The target was a DUF2383 domain-containing protein from Saprospirales.

Target sequence: MQNNEKLVQALNELVSINYDRVFGYEKAIEDVGSSDVDLRTLFNQYVSQSRKYVNELQQTIRGLGGEPVTDSTMRGKLFRVWMDFKATVMGKDRKSVLDSCAYGEEAALKAYDEALQTDAHLPDNIRVMIAEHKQTLKSAHHAIDAAARLQEVVDK

Starting minibinder: ESLAERFLRAFERADGSPESGRELARQFDRLMRAVDDNEFLIELLEIASGGKTPRAARRIRRIIRRHERDNQ

Predicted starting complex, target first:
Amino acid sequence: MQNNEKLVQALNELVSINYDRVFGYEKAIEDVGSSDVDLRTLFNQYVSQSRKYVNELQQTIRGLGGEPVTDSTMRGKLFRVWMDFKATVMGKDRKSVLDSCAYGEEAALKAYDEALQTDAHLPDNIRVMIAEHKQTLKSAHHAIDAAARLQEVVDK
Amino acid sequence: ESLAERFLRAFERADGSPESGRELARQFDRLMRAVDDNEFLIELLEIASGGKTPRAARRIRRIIRRHERDNQ
């Protein structure tokens, strides 16, 4: 069995998760509206981060002799449909968008944890790359949670 | 009562108020966290997004019964 097959599969799951993150934050940008400069700026930073991570992961996969994926997950599609549904039944509000983003970041962090727990051998440079991505996602999750808590106070 | 049936009940009770919309969203959030069948969940949302009608409620019930039968 080629040891790289399991590693490529694990890395491709992270590619798909980062596509989910790109599309999820692009949806969030649409939902907060053009006047919310601070959140749109933050969300665009996260879009850029995940596009960068897609490129890094795809380069790593190609270096292992694998074929990188170019698609989001079906769970990511459900999530975007869910964001639209919430907007329909509750209206577009800042707190709802932030809660959706927090949920998405939890899913991404779980995917990164699973990749670090893979049965495949992780060369040190790849383990470091995954861990560095995860640290950035943790920071994003904390920032989103803080914004959601502040918004809850403001809405009182 | 299953989480899917709780969602249907919240859908049937929805009246356009912010409170009923939040309750409907809360019930779907619970369902979504417990169920891995993404096609089932997307189908429910697409029907529910089309508006609250007796026809939509019947379609949702049929989909729930099919899903529960197929997973039993």

The structures and binding effects described here, however plausible, were computed rather than measured.

## Step 1: Positions 28, 48 and 49

Three binder residues changed together: phenylalanine 28 to glycine in helix 2, and alanine 48 to methionine and serine 49 to histidine in helix 3. Phe28 had rested against the target's Trp82 and Ala48 against its Phe85, which Ser49 only grazed.

Predicted binding moved upward from the starting design, and this variant became the incumbent. Met48 reached both target rings, Gly28 scarcely met Trp82, and His49 made no lasting contact. The binder's Phe7 now lay against Trp82, while its Asp29 hydrogen-bonded to that ring and met the target's Lys86. Removing a bulky side chain may have let other groups settle around the tryptophan, though this step could not apportion the credit.

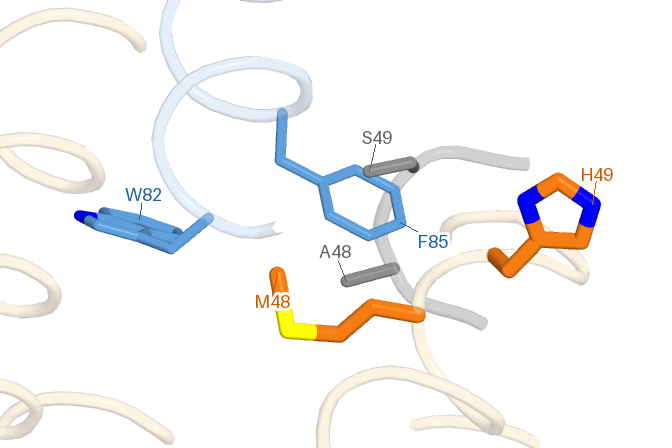
Alanine 48 to methionine and serine 49 to histidine near Trp82 and Phe85, with old side chains gray, new ones orange and target residues blue. The close-ups each come from a single predicted structure, whose polar contacts are dashed; the discussion ignores those that don't recur across predictions.

## Step 2: Position 37

Aspartate 37 to proline altered the binder's loop between helices 2 and 3, at a residue with no persistent target contact.

The modelled interface was far worse than the incumbent's, and no reliable binding arrangement emerged. Proline restricts the backbone and lacks an amide hydrogen, so it may have distorted a loop whose neighboring residues held the target's Arg75.

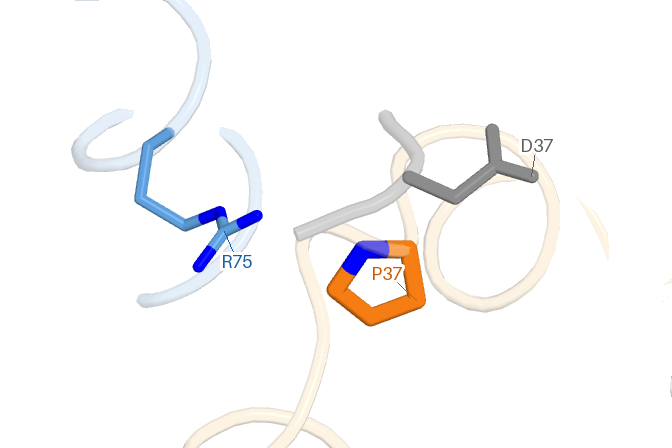
Aspartate 37 to proline, overlaid on the incumbent's pose, with the target's Arg75.

## Step 3: Position 28

Glycine 28 to phenylalanine restored the binder's original residue where glycine had hardly touched the target's Trp82.

With this change, the predicted complex seemed far more loosely bound. Phe28 regained Trp82, but the binder's Phe7 lost it, and Asp29 no longer packed against the target's Lys86. The ring probably crowded out a better arrangement, suggesting that glycine's value lay in the room it left.

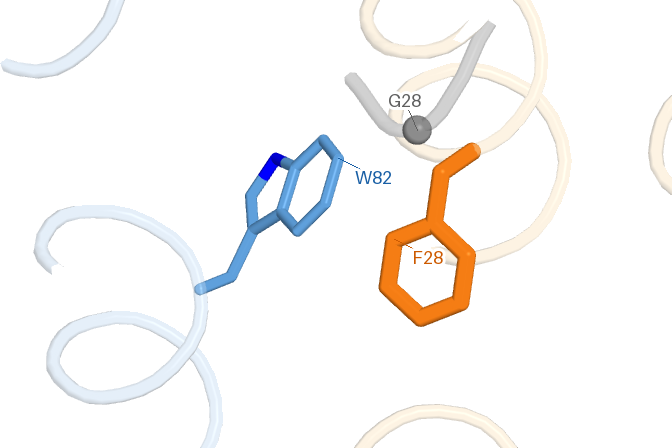
Glycine 28 to phenylalanine beside the target's Trp82.

## Step 4: Positions 29, 41 and 42

The changes were aspartate 29 to glutamate, leucine 41 to phenylalanine and isoleucine 42 to leucine. Asp29 had formed a hydrogen bond with the target's Trp82 and a salt bridge with Lys86. In helix 3, both Leu41 and Ile42 had touched the target's Leu78, and Leu41 also its Arg75.

With these installed, the design was predicted to be a far inferior binder. Glu29 kept the salt bridge but lost the hydrogen bond, Phe41 touched only Arg75, and Leu42 stayed on Leu78. The binder's Phe7 and Met48 both left Trp82. Glutamate's extra carbon may have misplaced the carboxylate, although its effect was not isolated.

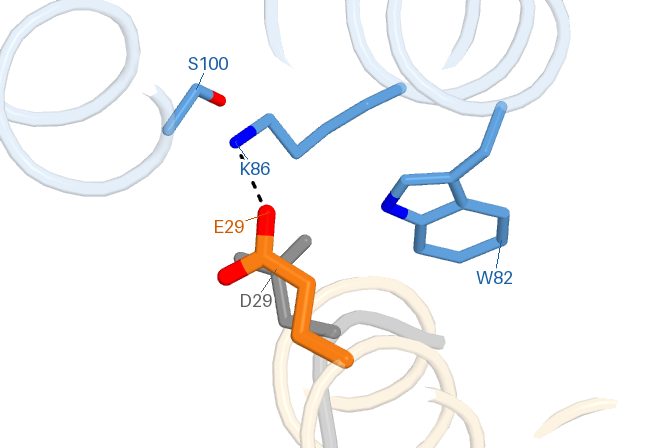
Aspartate 29 to glutamate with the target's Trp82, Lys86 and Ser100.

## Step 5: Positions 25, 38 and 48

This step combined alanine 25 to valine, asparagine 38 to proline and methionine 48 to alanine. On the target, Ala25 had contacted Lys86 and Met90, Asn38 had contacted Met74 and Leu78, and Met48 had spanned Trp82 and Phe85.

Computed binding moved downward relative to the incumbent. Val25 added the target's Val89 and Pro38 added Arg75, but Ala48 reached only Phe85. Lost cover on Trp82, or proline's rigidity at the start of helix 3, could have outweighed the new contacts.

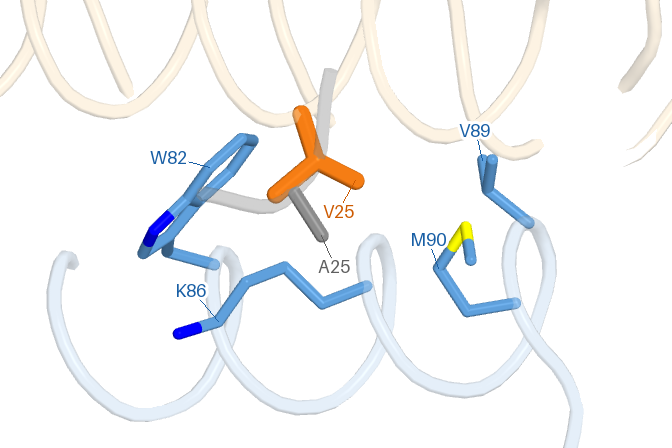
Alanine 25 to valine among the target's Trp82, Lys86, Val89 and Met90.

## Step 6: Positions 25, 28 and 48

Alanine 25 to phenylalanine and glycine 28 to phenylalanine accompanied methionine 48 to proline. Ala25 had lain against the target's Lys86 and Met90, Gly28 just within reach of Trp82, and Met48 across Trp82 and Phe85.

The predicted interface fell far below the incumbent's, and the binder found no credible placement. Phe28 had already been costly alone; a second ring nearby and a proline within helix 3 plausibly added crowding and backbone strain.

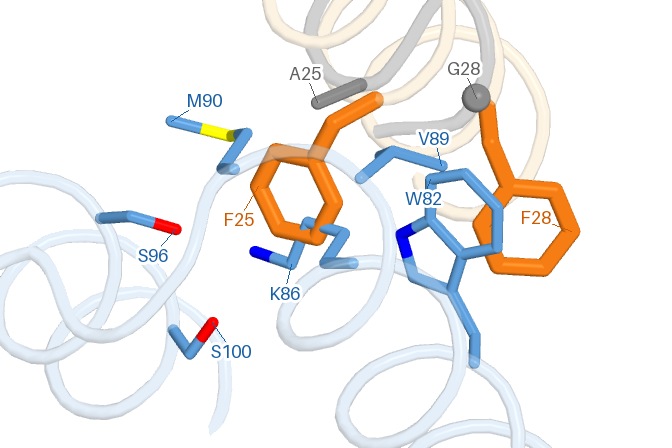
Alanine 25 and glycine 28 to phenylalanine, overlaid on the incumbent's pose near the target's Trp82, Lys86, Val89 and Met90.

## Step 7: Positions 28, 36 and 49

The binder received glycine 28 to methionine, aspartate 36 to glutamate and histidine 49 to isoleucine. Gly28 had grazed the target's Trp82, the loop's Asp36 had paired with its Arg75, and His49 had lacked a regular partner.

The modelled complex seemed much more loosely bound. Met28 touched Trp82, Ile49 touched the target's Phe85, and Glu36 made a backbone hydrogen bond to Arg75 and a salt bridge to the target's Lys110. As in step 3, however, the binder's Phe7 lost Trp82 and Asp29 lost its packing on Lys86, making bulk at position 28 the likeliest cause.

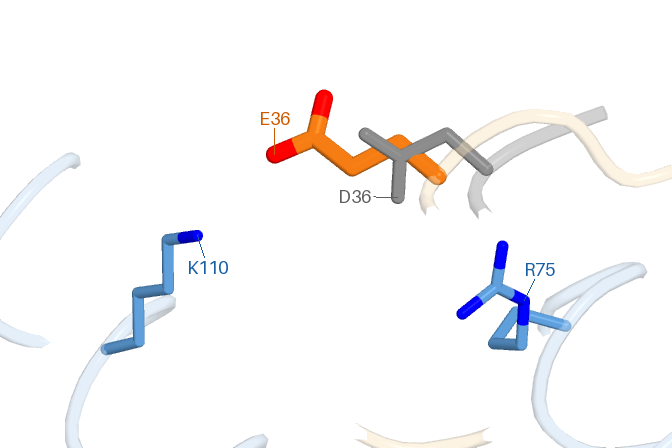
Aspartate 36 to glutamate with the target's Arg75 and Lys110.

## Step 8: Positions 41, 42 and 45

Helix 3 took leucine 41 to lysine, isoleucine 42 to aspartate and leucine 45 to isoleucine. All three had contacted the target's Leu78, with Leu41 also reaching Arg75 and Leu45 reaching Val81 and Trp82.

So altered, the design was expected to be a much poorer binder. Lys41 only brushed its former partners, Asp42 remained against Leu78, and Ile45 kept just Val81. Placing two charges beside a hydrophobic leucine was probably unfavorable, since charged groups resist giving up their water.

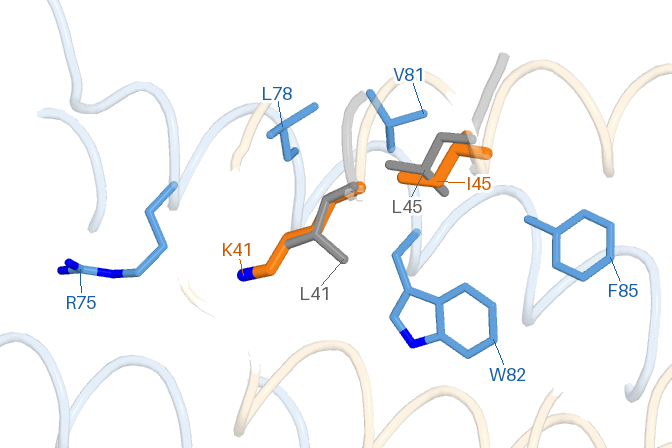
Leucine 45 to isoleucine and leucine 41 to lysine near the target's Arg75, Leu78, Val81 and Trp82.

## Step 9: Positions 24, 29 and 41

Leucine 24 to isoleucine joined aspartate 29 to glutamate and leucine 41 to glutamate. Leu24 had skimmed the target's Trp82 and Val89, Asp29 had bonded to Trp82 and Lys86, and Leu41 had rested on Arg75 and Leu78.

Predicted binding moved sharply downward. Ile24 met the target's Phe85, and Glu41 traded Leu78 for a salt bridge to Arg75 and a hydrogen bond to the target's Tyr103. Glu29 again lost the Trp82 hydrogen bond, and it approached the target's like-charged Asp99. The new polar pairs apparently could not repay these costs.

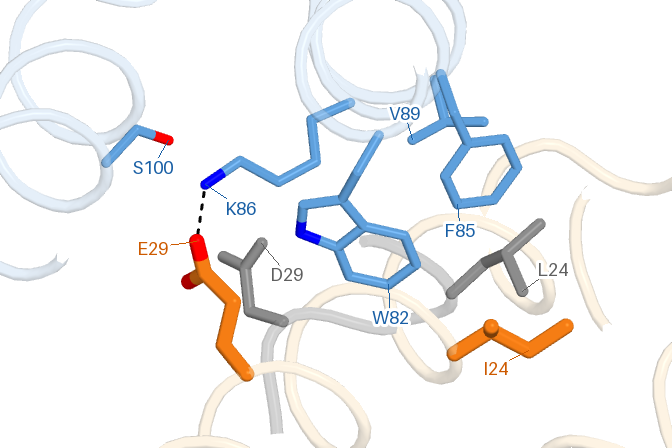
Aspartate 29 to glutamate and leucine 24 to isoleucine near the target's Trp82, Phe85, Lys86 and Val89.

## Step 10: Position 42

Isoleucine 42 to valine shortened a binder side chain that sat against the target's Leu78.

The computed interface was about equal to the incumbent's, and the change was not kept. Val42 still touched Leu78, so the extra carbon of isoleucine seemed dispensable.

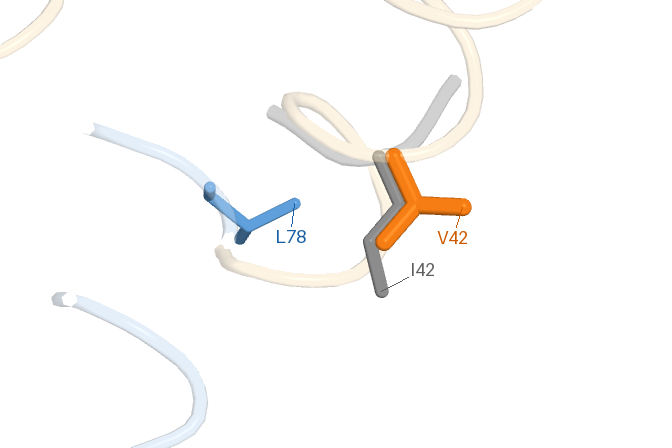
Isoleucine 42 to valine beside the target's Leu78.

## Step 11: Positions 21, 29 and 41

The changes were glycine 21 to leucine, aspartate 29 to asparagine and leucine 41 to valine. Gly21, in helix 2, had lightly touched the target's Val89 and Met90; Asp29 had held Trp82 and Lys86, and Leu41 had met Arg75 and Leu78.

The predicted complex seemed far less tightly bound. Leu21 settled against Val89, and Val41 retained only Leu78. Asn29 hydrogen-bonded to both Trp82 and Lys86 but, being neutral, formed no salt bridge. The missing charge may have mattered, though either companion change could have contributed.

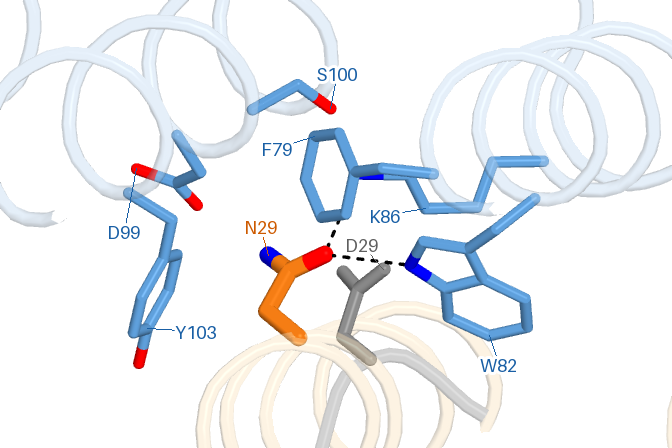
Aspartate 29 to asparagine with the target's Trp82, Lys86, Asp99 and Tyr103.

## Step 12: Position 48

Methionine 48 to glutamate replaced the binder side chain spanning the target's Trp82 and Phe85.

With glutamate installed, the design was modelled as an inferior binder. Glu48 touched only Phe85, as alanine had. A flexible, nonpolar side chain presumably suited the two aromatic rings better than a carboxylate did.

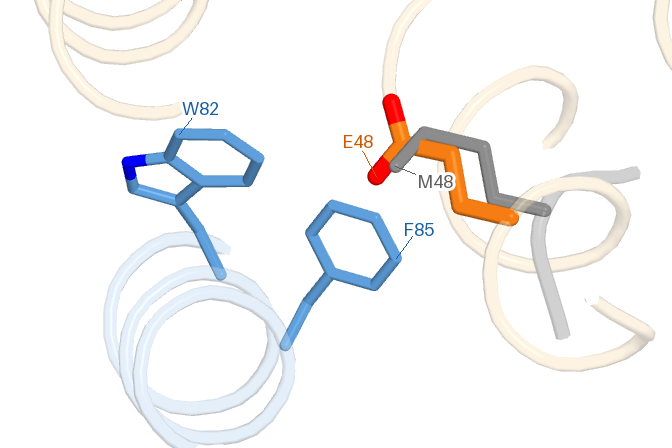
Methionine 48 to glutamate near the target's Trp82 and Phe85.

## Step 13: Positions 36, 37 and 45

Aspartate 36 to glutamine and aspartate 37 to glutamate came with leucine 45 to serine. Asp36 had formed a salt bridge with the target's Arg75, Asp37 had no consistent contact, and Leu45 had touched Leu78, Val81 and Trp82.

Predicted binding moved neither up nor down appreciably, and the incumbent stayed. Gln36 barely reached Arg75, Glu37 remained unengaged, and Ser45 kept only Val81. New contacts from the binder's Phe11 to the target's Phe85, and from Leu24 to Val89, may have compensated, but the contacts did not fully explain this tolerance.

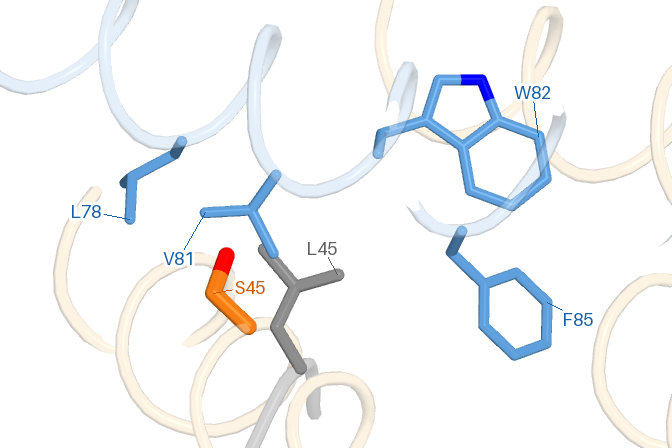
Leucine 45 to serine near the target's Leu78, Val81, Trp82 and Phe85.

## Step 14: Position 32

Methionine 32 to tyrosine changed a helix 2 residue nestled against the target's Leu78, Phe79 and Trp82.

The modelled interface roughly matched the incumbent's, so methionine remained. Tyr32 contacted the target's Arg75, Leu78, Phe79 and Tyr103 and hydrogen-bonded to the backbone of Arg75 and Phe79. Losing Trp82 may have offset these gains.

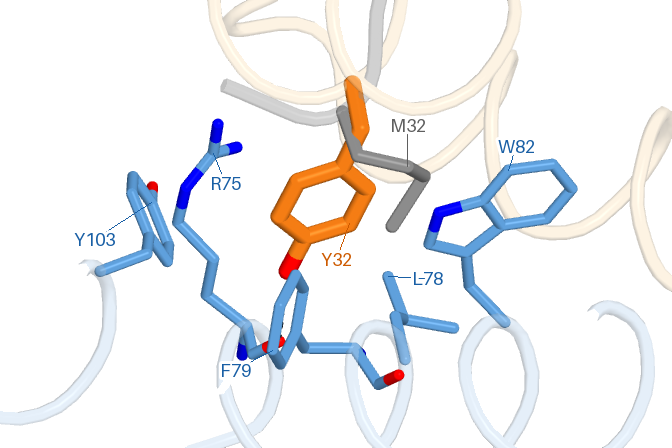
Methionine 32 to tyrosine among the target's Arg75, Leu78, Phe79, Trp82 and Tyr103.

## Step 15: Position 29

Aspartate 29 to leucine replaced the binder's carboxylate that linked the target's Trp82 and Lys86.

With this change alone, the computed complex seemed far more loosely bound. Leu29 lay instead against the target's Phe79, Asp99 and Tyr103, making neither polar bond. Together with the glutamate and asparagine variants, this suggested that the site needed both aspartate's charge and its short reach.

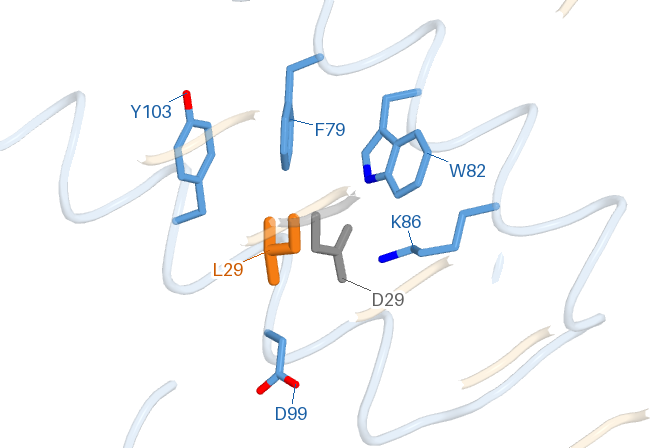
Aspartate 29 to leucine with the target's Phe79, Trp82, Lys86, Asp99 and Tyr103.

## Step 16: Position 35

Valine 35 to tyrosine enlarged a binder loop residue whose backbone hydrogen-bonded to the target's Arg75.

The design was predicted to be an essentially equivalent binder and was not adopted. Tyr35 kept the same bond, which, being made by the main chain, probably depended little on the side chain.

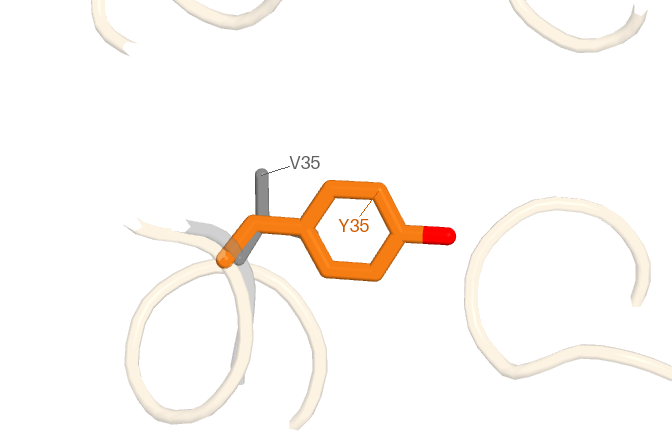
Valine 35 to tyrosine in the binder.

## Step 17: Position 25

Alanine 25 to valine was made by itself, at the helix 2 position facing the target's Lys86 and Met90.

Predicted binding moved upward, and the variant became the incumbent. Val25 kept both contacts and added the target's Val89, while the binder's Arg22 regained Met90; its Met32 and Leu41 slipped off the target's Leu78. Two extra methyl groups probably filled the hydrophobic patch better, implying that the decline in step 5 came from the accompanying changes.

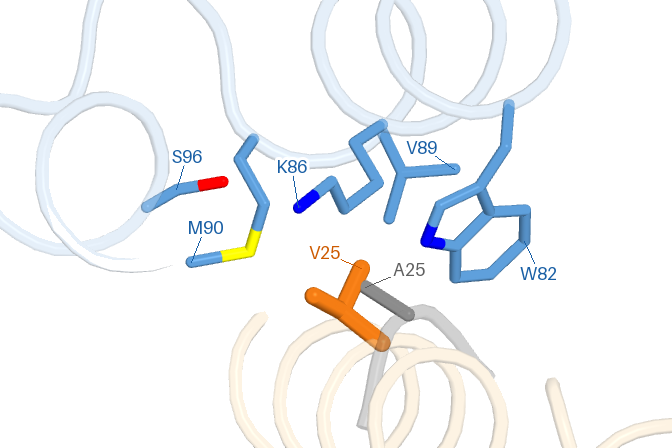
Alanine 25 to valine among the target's Trp82, Lys86, Val89 and Met90.

## The final design

The best design overall came from step 17 and carried Val25, Gly28, Met48 and His49. Its interface was confidently modelled, and its predicted binding far exceeded that of the start.

Final sequence: ESLAERFLRAFERADGSPESGRELVRQGDRLMRAVDDNEFLIELLEIMHGGKTPRAARRIRRIIRRHERDNQ

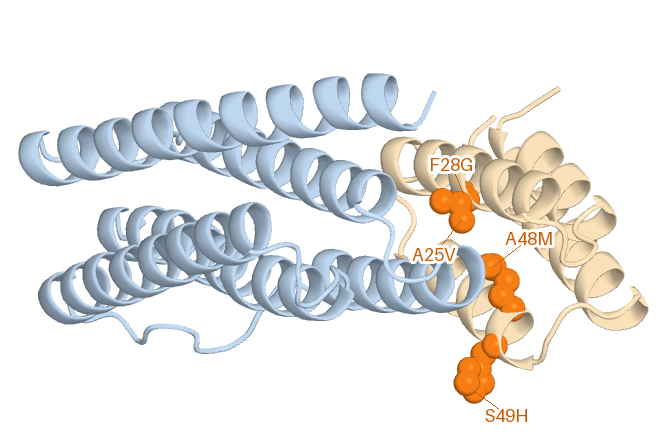
The whole final complex, with the target pale blue, the binder pale orange and side chains that differ from the start as orange spheres.

## What the target wanted

The predictions favored a binder arranged around the target's Trp82. Aspartate at binder position 29 bonded to both that ring and Lys86, glycine at 28 appeared to leave room for Phe7, and methionine at 48 covered Trp82 and Phe85. A modest hydrophobic residue, valine, suited position 25 against Val89 and Met90.

Near the target's Arg75 and Leu78, the predictions favored leucine at binder position 41, though it was never changed alone, and isoleucine or valine at 42. Positions 32 and 35 accepted tyrosine without gain, and 36, 37 and 45 tolerated one joint set of polar replacements. The changes to avoid, on these predictions, were bulk at 28, replacement of Asp29, charge at 48 and probably at 41 or 42, and proline at 37 or, less certainly, within helix 3.